# A nanobody against a colicin D domain

The surface covered by our nanobody combined a stretch of strand, a neighbouring helix with exposed hydrophobic side chains, and the loops around them. It belonged to a colicin D domain-containing protein from the Pseudomonas syringae group. All the structures and binding effects here were predicted by computation, and none was measured in a laboratory.

The target sequence: MFSVSLGLCKGSSGGAKGNSIAEELTNITQKQLDKKFKHASDFGVVTTKKNPQTLAQYESAIKTHMASTSTAQQGTYGFVKDSKVFFNSNTNNAVVLDASGNFVTGFKLSPGTQQFDNFIKNGVLR

The starting nanobody: QVQLVESGGALVQPGGSLRLSCAASGFTIRNSIMRWYRQAPGKEREWVAGMVVRSGYTSYEDSVKGRFTISRDDARNTVYLQMNSLKPEDTAVYYCNVQLLTSYWGQGTQVTVSS

This is the structural model for those sequences.
């Protein structure tokens, strides 16, 4: 069941739950949101039209991912030094932040792909 | 504090079976990717299997596919490695691993396959 929450969650515990502090520290620029909109459908933004409304839906979906109790920090992104991957075990979606908490990219990891199996193998998303 | 404790290693004959356990504490495995590695004497540590614990999705090194099965018990916060059709080349120390902020490893459990 997909659960959508627009509220802020404070505090988190261990790797078992999503991190509301990670959501609060997640910086999403309009430039990066626009650049990565091609992945928006992975996060439930079902449209090919890119406009202020659908970009806002995409930003909201990324923040919902970061706030989810099923999202945990797991590994790194191979293209960005000291990056952090926030993986949701219900959706198989990953959101990548750089070392400073800036949104880099996000997409769904598909079972049976080399990318997903490599991430499972060594914790490096590429 | 995160801790992983492996158990179940033993001496077995070729073709035999063993089940290894990895008891986790200090975190809940359900939202994690849990992994098994092994290291034979004089060799580098190599990945054996991994699981997205919540969904049960698994991936295996080619040489163990069909013989090894990773599984979990969420209530015991434990993952397992069922090893069947064991071969001498499976002889190694087996390690459990999770990557959270950093990698965490257990102390390992020795599996020896010899006639």
């Amino acid at each position: 069941m997909f659960s959508v929450s627009l509220g802020l969650c404070k505090g988190s515990s261990g790797g078992a739950k999503g991190n509301s502090i990670a959501e609060e520290l997640t910086n999403i620029t309009q430039k990066q949101l626009d650049k990565k909109f091609k992945h928006a459908s992975d996060f439930g933004v079902v449209t090919t039209k890119k406009n202020p409304q659908t970009l806002a839906q995409y930003e909201s979906a990324i923040k919902t991912h970061m706030a989810s109790t099923s999202t945990a920090q797991q590994g790194t992104y191979g293209f960005v030094k000291d990056s952090k991957v926030f993986f949701n075990s219900n959706t198989n979606n990953a959101v990548v932040l750089d070392a400073s908490g800036n949104f880099v990219t996000g997409f769904k990891l598909s079972p049976g792909t080399q990318q997903f199996d490599n991430f499972i193998k060594n914790g490096v998303l590429r | 504090q995160v801790q992983l404790v492996e158990s179940g290693g033993a001496l077995v004959q070729p073709g035999g079976s063993l089940r290894l356990s990895c008891a986790a504490s200090g975190f809940t495995i359900r939202n994690s990717i849990m992994r098994w590695y092994r290291q034979a004497p004089g060799k580098e540590r190599e990945w054996v299997a991994g699981m997205v614990v919540r969904s049960g999705y698994t991936s295996y090194e080619d040489s163990v596919k069909g013989r090894f099965t990773i599984s979990r018990d969420d209530a015991r916060n434990t993952v397992y490695l069922q090893m069947n059709s064991l071969k001498p080349e499976d002889t190694a120390v087996y390690y459990c691993n999770v990557q959270l902020l950093t990698s965490y490893w257990g102390q390992g459990t020795q599996v020896t396959v010899s006639s």

Numbering runs sequentially along each chain, without an antibody scheme. The binder's CDR1 and CDR3 loops met the target strand around Q74, while CDR1, CDR2 and the framework lay against the target helix from F116 to N122. Each mutant was compared with its parent, the best design up to that point.

## CDR1 and CDR3 along the strand

We begin in CDR1 with I33D, which was predicted to make the nanobody bind far worse. The isoleucine had rested against target F87, F119 and I120, with its backbone hydrogen-bonded to target Q74. The mutant could not be placed reliably, probably because a charge was costly to bury in so oily a patch. I33 stayed.

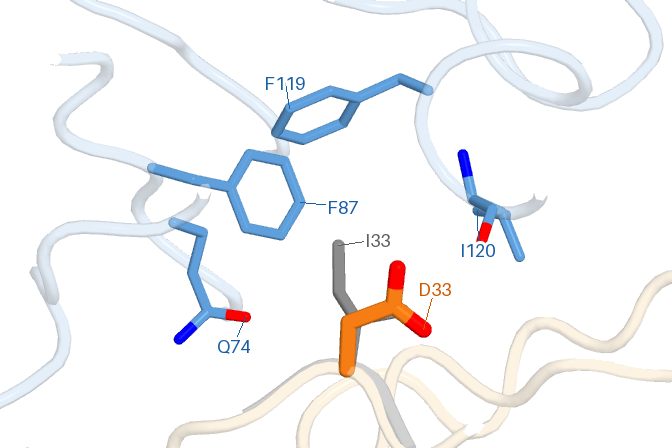
I33D laid onto the parent's pose near target Q74, F87, F119 and I120, with the old side chain gray, the new one orange and target residues blue. These views use one predicted model apiece and draw its polar contacts as dashes; some don't hold up in repeat predictions, and the text doesn't count them.

Next door, modelled binding by the S32Y mutant surpassed that of the parent. Serine had only grazed target Q74, whereas tyrosine lay against both A72 and Q74, suggesting that the ring covered strand surface beyond serine's reach. Binder N31 gained a backbone hydrogen bond to target Q74, although binder I33 lost its packing with target F87. This mutant became the parent.

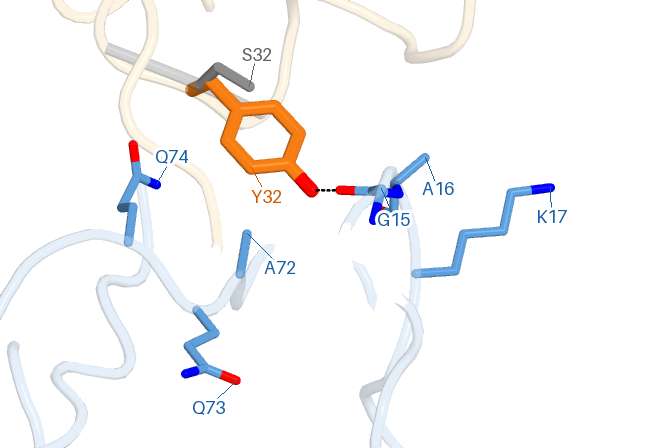
S32Y beside target A72, Q73 and Q74.

In CDR3, it seemed that L100I left predicted affinity about where it was. Both isomers merely brushed target Q73, Q74 and G75, so moving the branch point probably had little to disturb. Binder Q99 lost its packing with target G75, and the parent was kept.

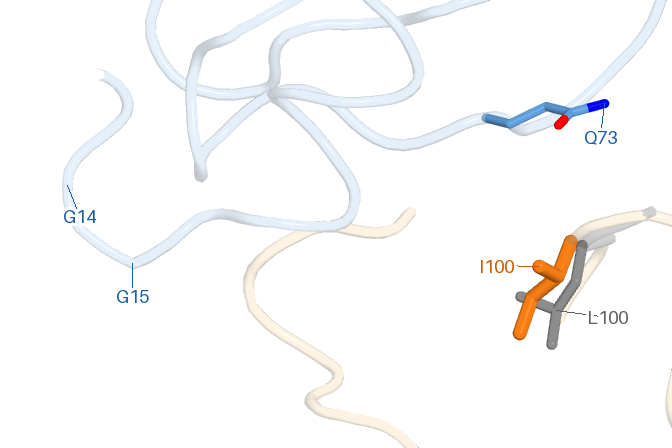
L100I with target G14, G15 and Q73.

With Y32Q installed, the nanobody was expected to be an inferior binder. Glutamine hydrogen-bonded to target Q74 but gave up the ring's packing against A72 and Q74. Binder I33 gained packing, while binder R35, Q99 and L101 lost some. A polar contact apparently could not replace a broad, flat face, and Y32 remained.

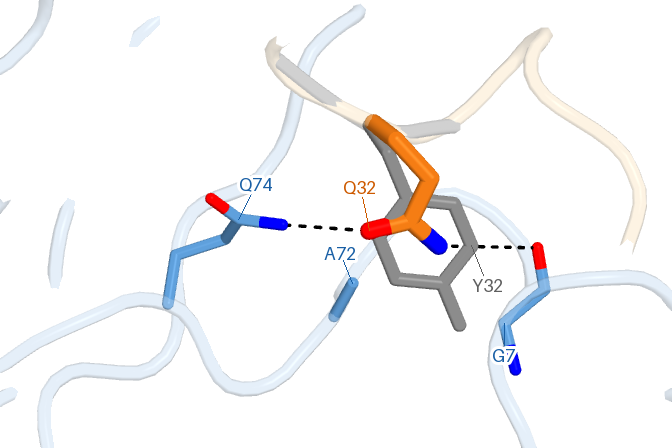
Y32Q near target A72 and Q74, with the parent laid onto the mutant's pose.

## CDR2 against the helix

What G50K did to computed binding was weaken it greatly. Glycine had sat just within reach of target I120, and with lysine no dependable pose emerged. There was probably too little room beside the helix for a long, charged side chain, and the change was dropped.

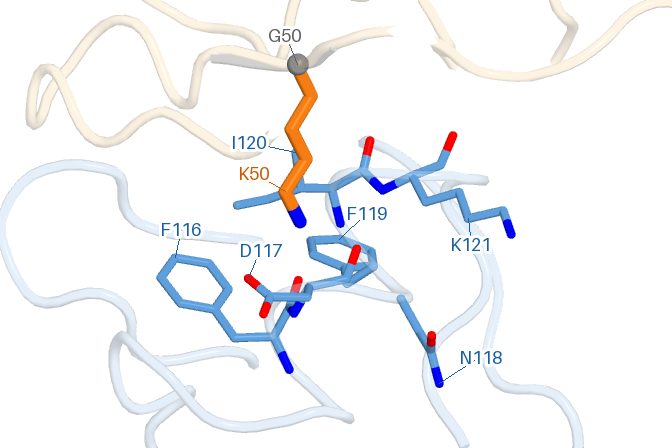
G50K laid onto the parent's pose, facing target F116 through K121.

Removing a hydroxyl with Y57F made the nanobody bind worse in the prediction. Tyrosine had hydrogen-bonded to target D117 and the backbone of G112 while touching P111, F116 and I120. Phenylalanine kept only the packing with P111 and F116, and binder V52 and Q99 lost contacts too. The hydroxyl seemed to anchor the ring between loop and helix, and Y57 was retained.

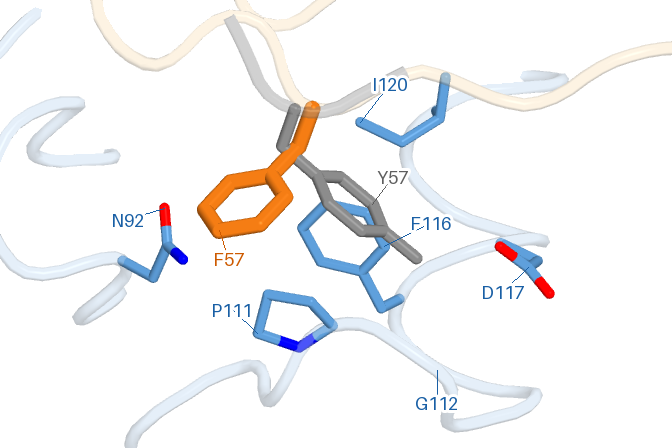
Y57F among target P111, G112, F116, D117 and I120.

## The CDR3 and CDR2 flanks

Predicted binding by the Q99I mutant exceeded that of the parent. Glutamine had leaned on target G75, while isoleucine made only glancing contact with Q73, Q74, G75, N122 and G123. Those contacts did not explain the gain, but I99 was carried forward alongside Y32.

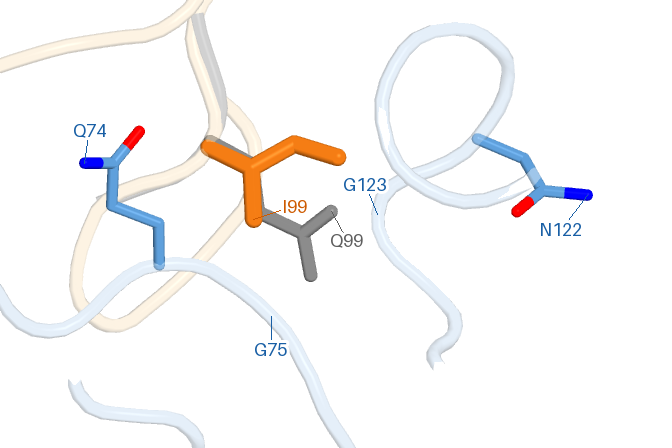
Q99I near target Q74, G75, N122 and G123.

In CDR2, V52L appeared to leave computed affinity essentially unchanged. Valine had nestled against target F87, F116 and I120, and the longer leucine met F87 and S89 instead. Trading the helix for a loop may have been a roughly even exchange, and V52 stayed.

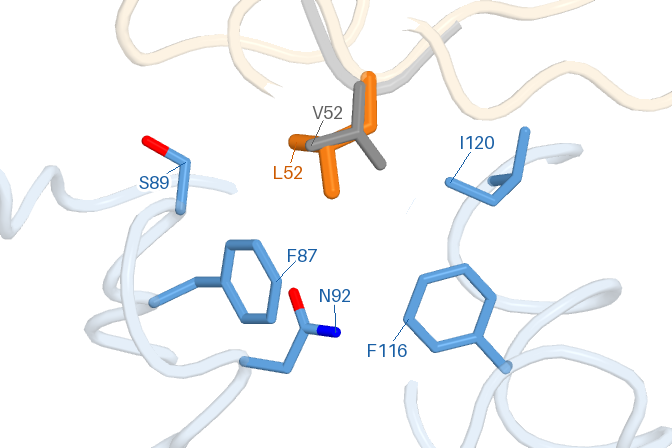
V52L with target F87, S89, F116 and I120.

With T58A+L100M in place, the nanobody was predicted to be a superior binder. Position 58 had no lasting target contact before or after. At position 100, a light touch on the strand became a main-chain hydrogen bond with the backbone of target G75, and binder S59 settled against target D117. These contacts may have helped, but neither change was tried alone, so neither could take the credit. Both entered the parent.

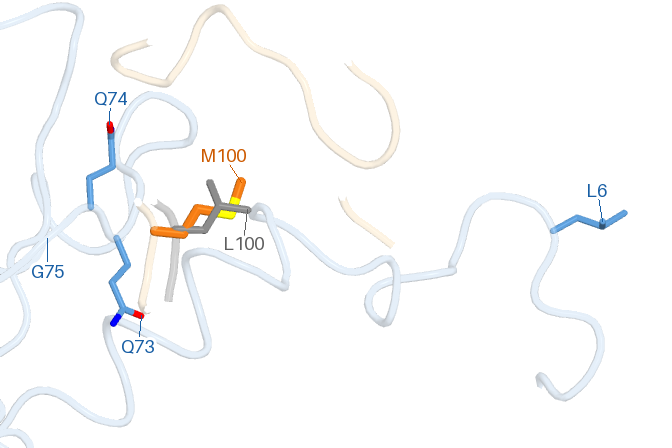
L100M beside target Q73, Q74 and G75.

## Around the helix and its end

The modelled effect of R35S, in CDR1, was to weaken binding. Arginine had hydrogen-bonded to the backbone of target F119, I120 and K121, whereas serine scarcely reached I120. A backbone hydrogen bond to target Q74 was also lost at binder N31 and gained at I99. Carbonyls are often exposed at the end of a helix, which probably suited arginine's long, positive side chain. R35 was kept.

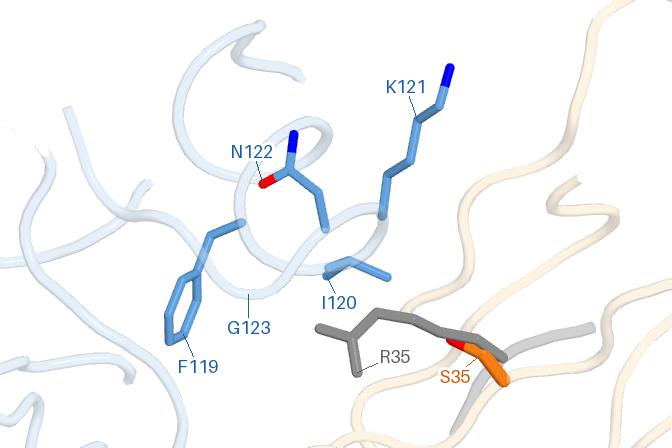
R35S facing target F119 through G123.

The pair R35I+Y57D was computed to make the nanobody bind far worse. Isoleucine lost arginine's hydrogen bonds and only skimmed target I120. Of tyrosine's partners, aspartate kept only target P111, and its charge may have been repelled by target D117. Neighbouring contacts rearranged, including a new hydrogen bond from binder S59 to D117. The cost could not be divided between the changes, and both were discarded.

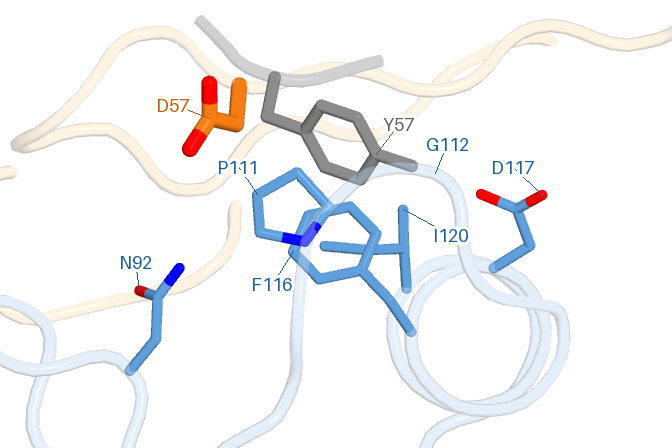
Y57D among target P111, G112, F116, D117 and I120.

Expected binding by the R35F+S59Y mutant trailed far behind that of the parent. Binder R35 had held the helix backbone and S59 had touched target D117, but now no trustworthy pose was found. Lost hydrogen bonds, crowding by the rings or both could have been responsible. The parent stood.

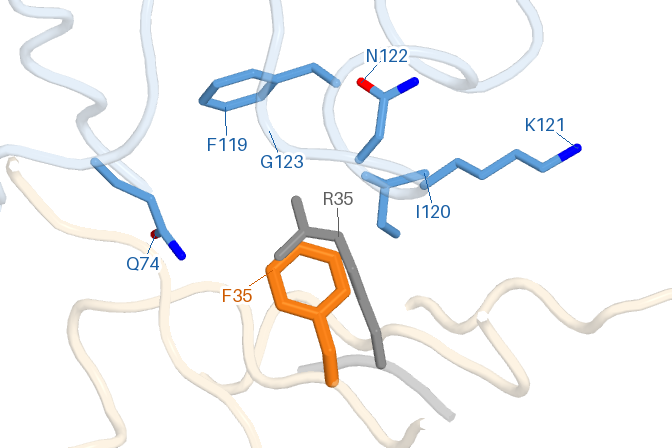
R35F near target Q74, F119, I120 and K121.

It seemed that G50Y left predicted affinity far lower. Where glycine had hardly met target I120, tyrosine pressed against F116 and I120 and hydrogen-bonded to D117. But the pose shifted: binder I33 and R35 lost their contacts with target F119, and binder V52 lost target F87, although binder I99 gained packing with target G123. As with lysine, bulk here apparently kept the nanobody from seating as before, and glycine stayed.

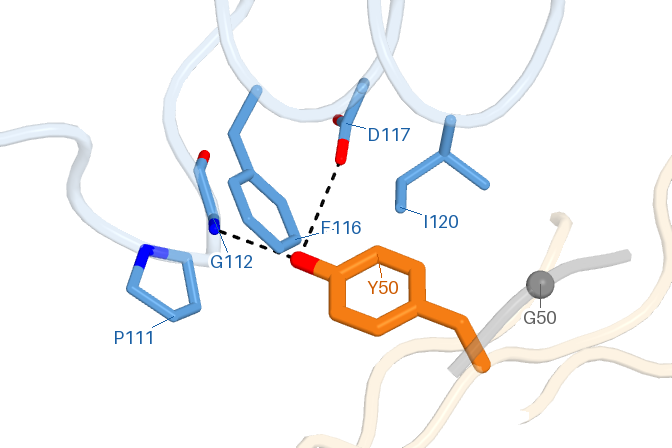
G50Y beside target F116, D117 and I120.

## The rim of CDR1 and CDR2

Carrying N31Y+S59T, the nanobody was modelled as a roughly equivalent binder. Position 31 exchanged a hydrogen bond to the backbone of target T69 for packing against S70, and kept its own backbone bond to Q74. Threonine touched target D117 as serine had, and binder R54 switched its hydrogen bond from target S89 to N90. These looked like even trades, and neither change was adopted.

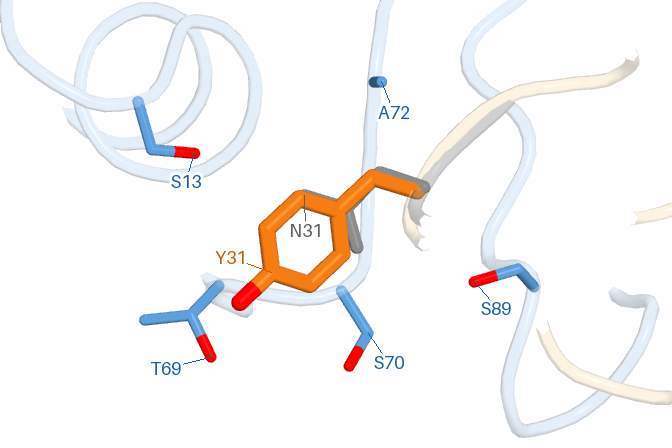
N31Y with target T69, S70, A72 and S89.

What Y32F+S59G did to predicted binding was leave it much as it was. Phenylalanine covered target A72 and Q74 just as tyrosine had, suggesting that the ring mattered more than the hydroxyl, in contrast to binder position 57. Glycine gave up serine's contact with target D117 and lay faintly against I120. The parent was retained.

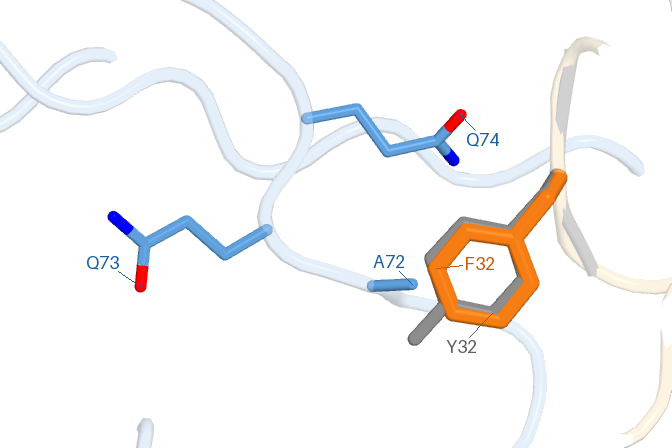
Y32F beside target A72, Q73 and Q74.

## The interface as a whole

The best design carried S32Y+T58A+Q99I+L100M. It was predicted to bind far better than the starting nanobody, with a confidently modelled interface in which binder I99 rested against target N122.

Its sequence: QVQLVESGGALVQPGGSLRLSCAASGFTIRNYIMRWYRQAPGKEREWVAGMVVRSGYASYEDSVKGRFTISRDDARNTVYLQMNSLKPEDTAVYYCNVIMLTSYWGQGTQVTVSS

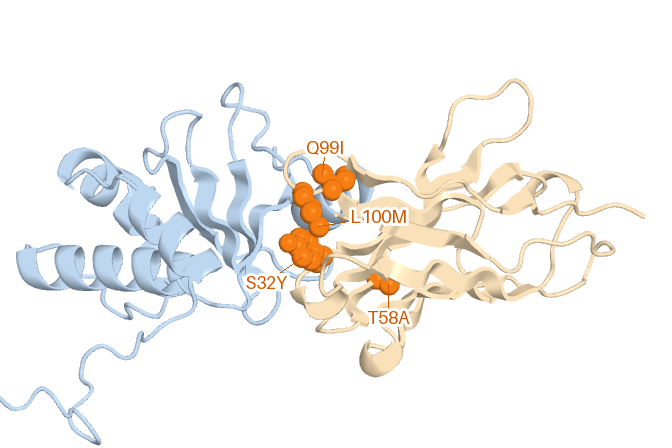
The final complex, with the target pale blue, the binder pale orange and the side chains that differ from the start as orange spheres.

So what did this target want? Around its helix, the predictions favored a hydrophobic binder I33 against target F87, F119 and I120, an arginine at binder position 35 to reach the backbone, and a tyrosine at 57 offering both ring and hydroxyl. Along the strand, they favored an aromatic ring at binder position 32 and isoleucine at 99, with M100 supported only together with A58. Binder positions 31, 52 and 59 tolerated some variation.

The changes to avoid, on these predictions, were a negative charge at binder position 33, loss of the ring at 32, loss of the hydrogen bonds made by R35 or Y57, and a bulky replacement for G50, even one that made new contacts of its own.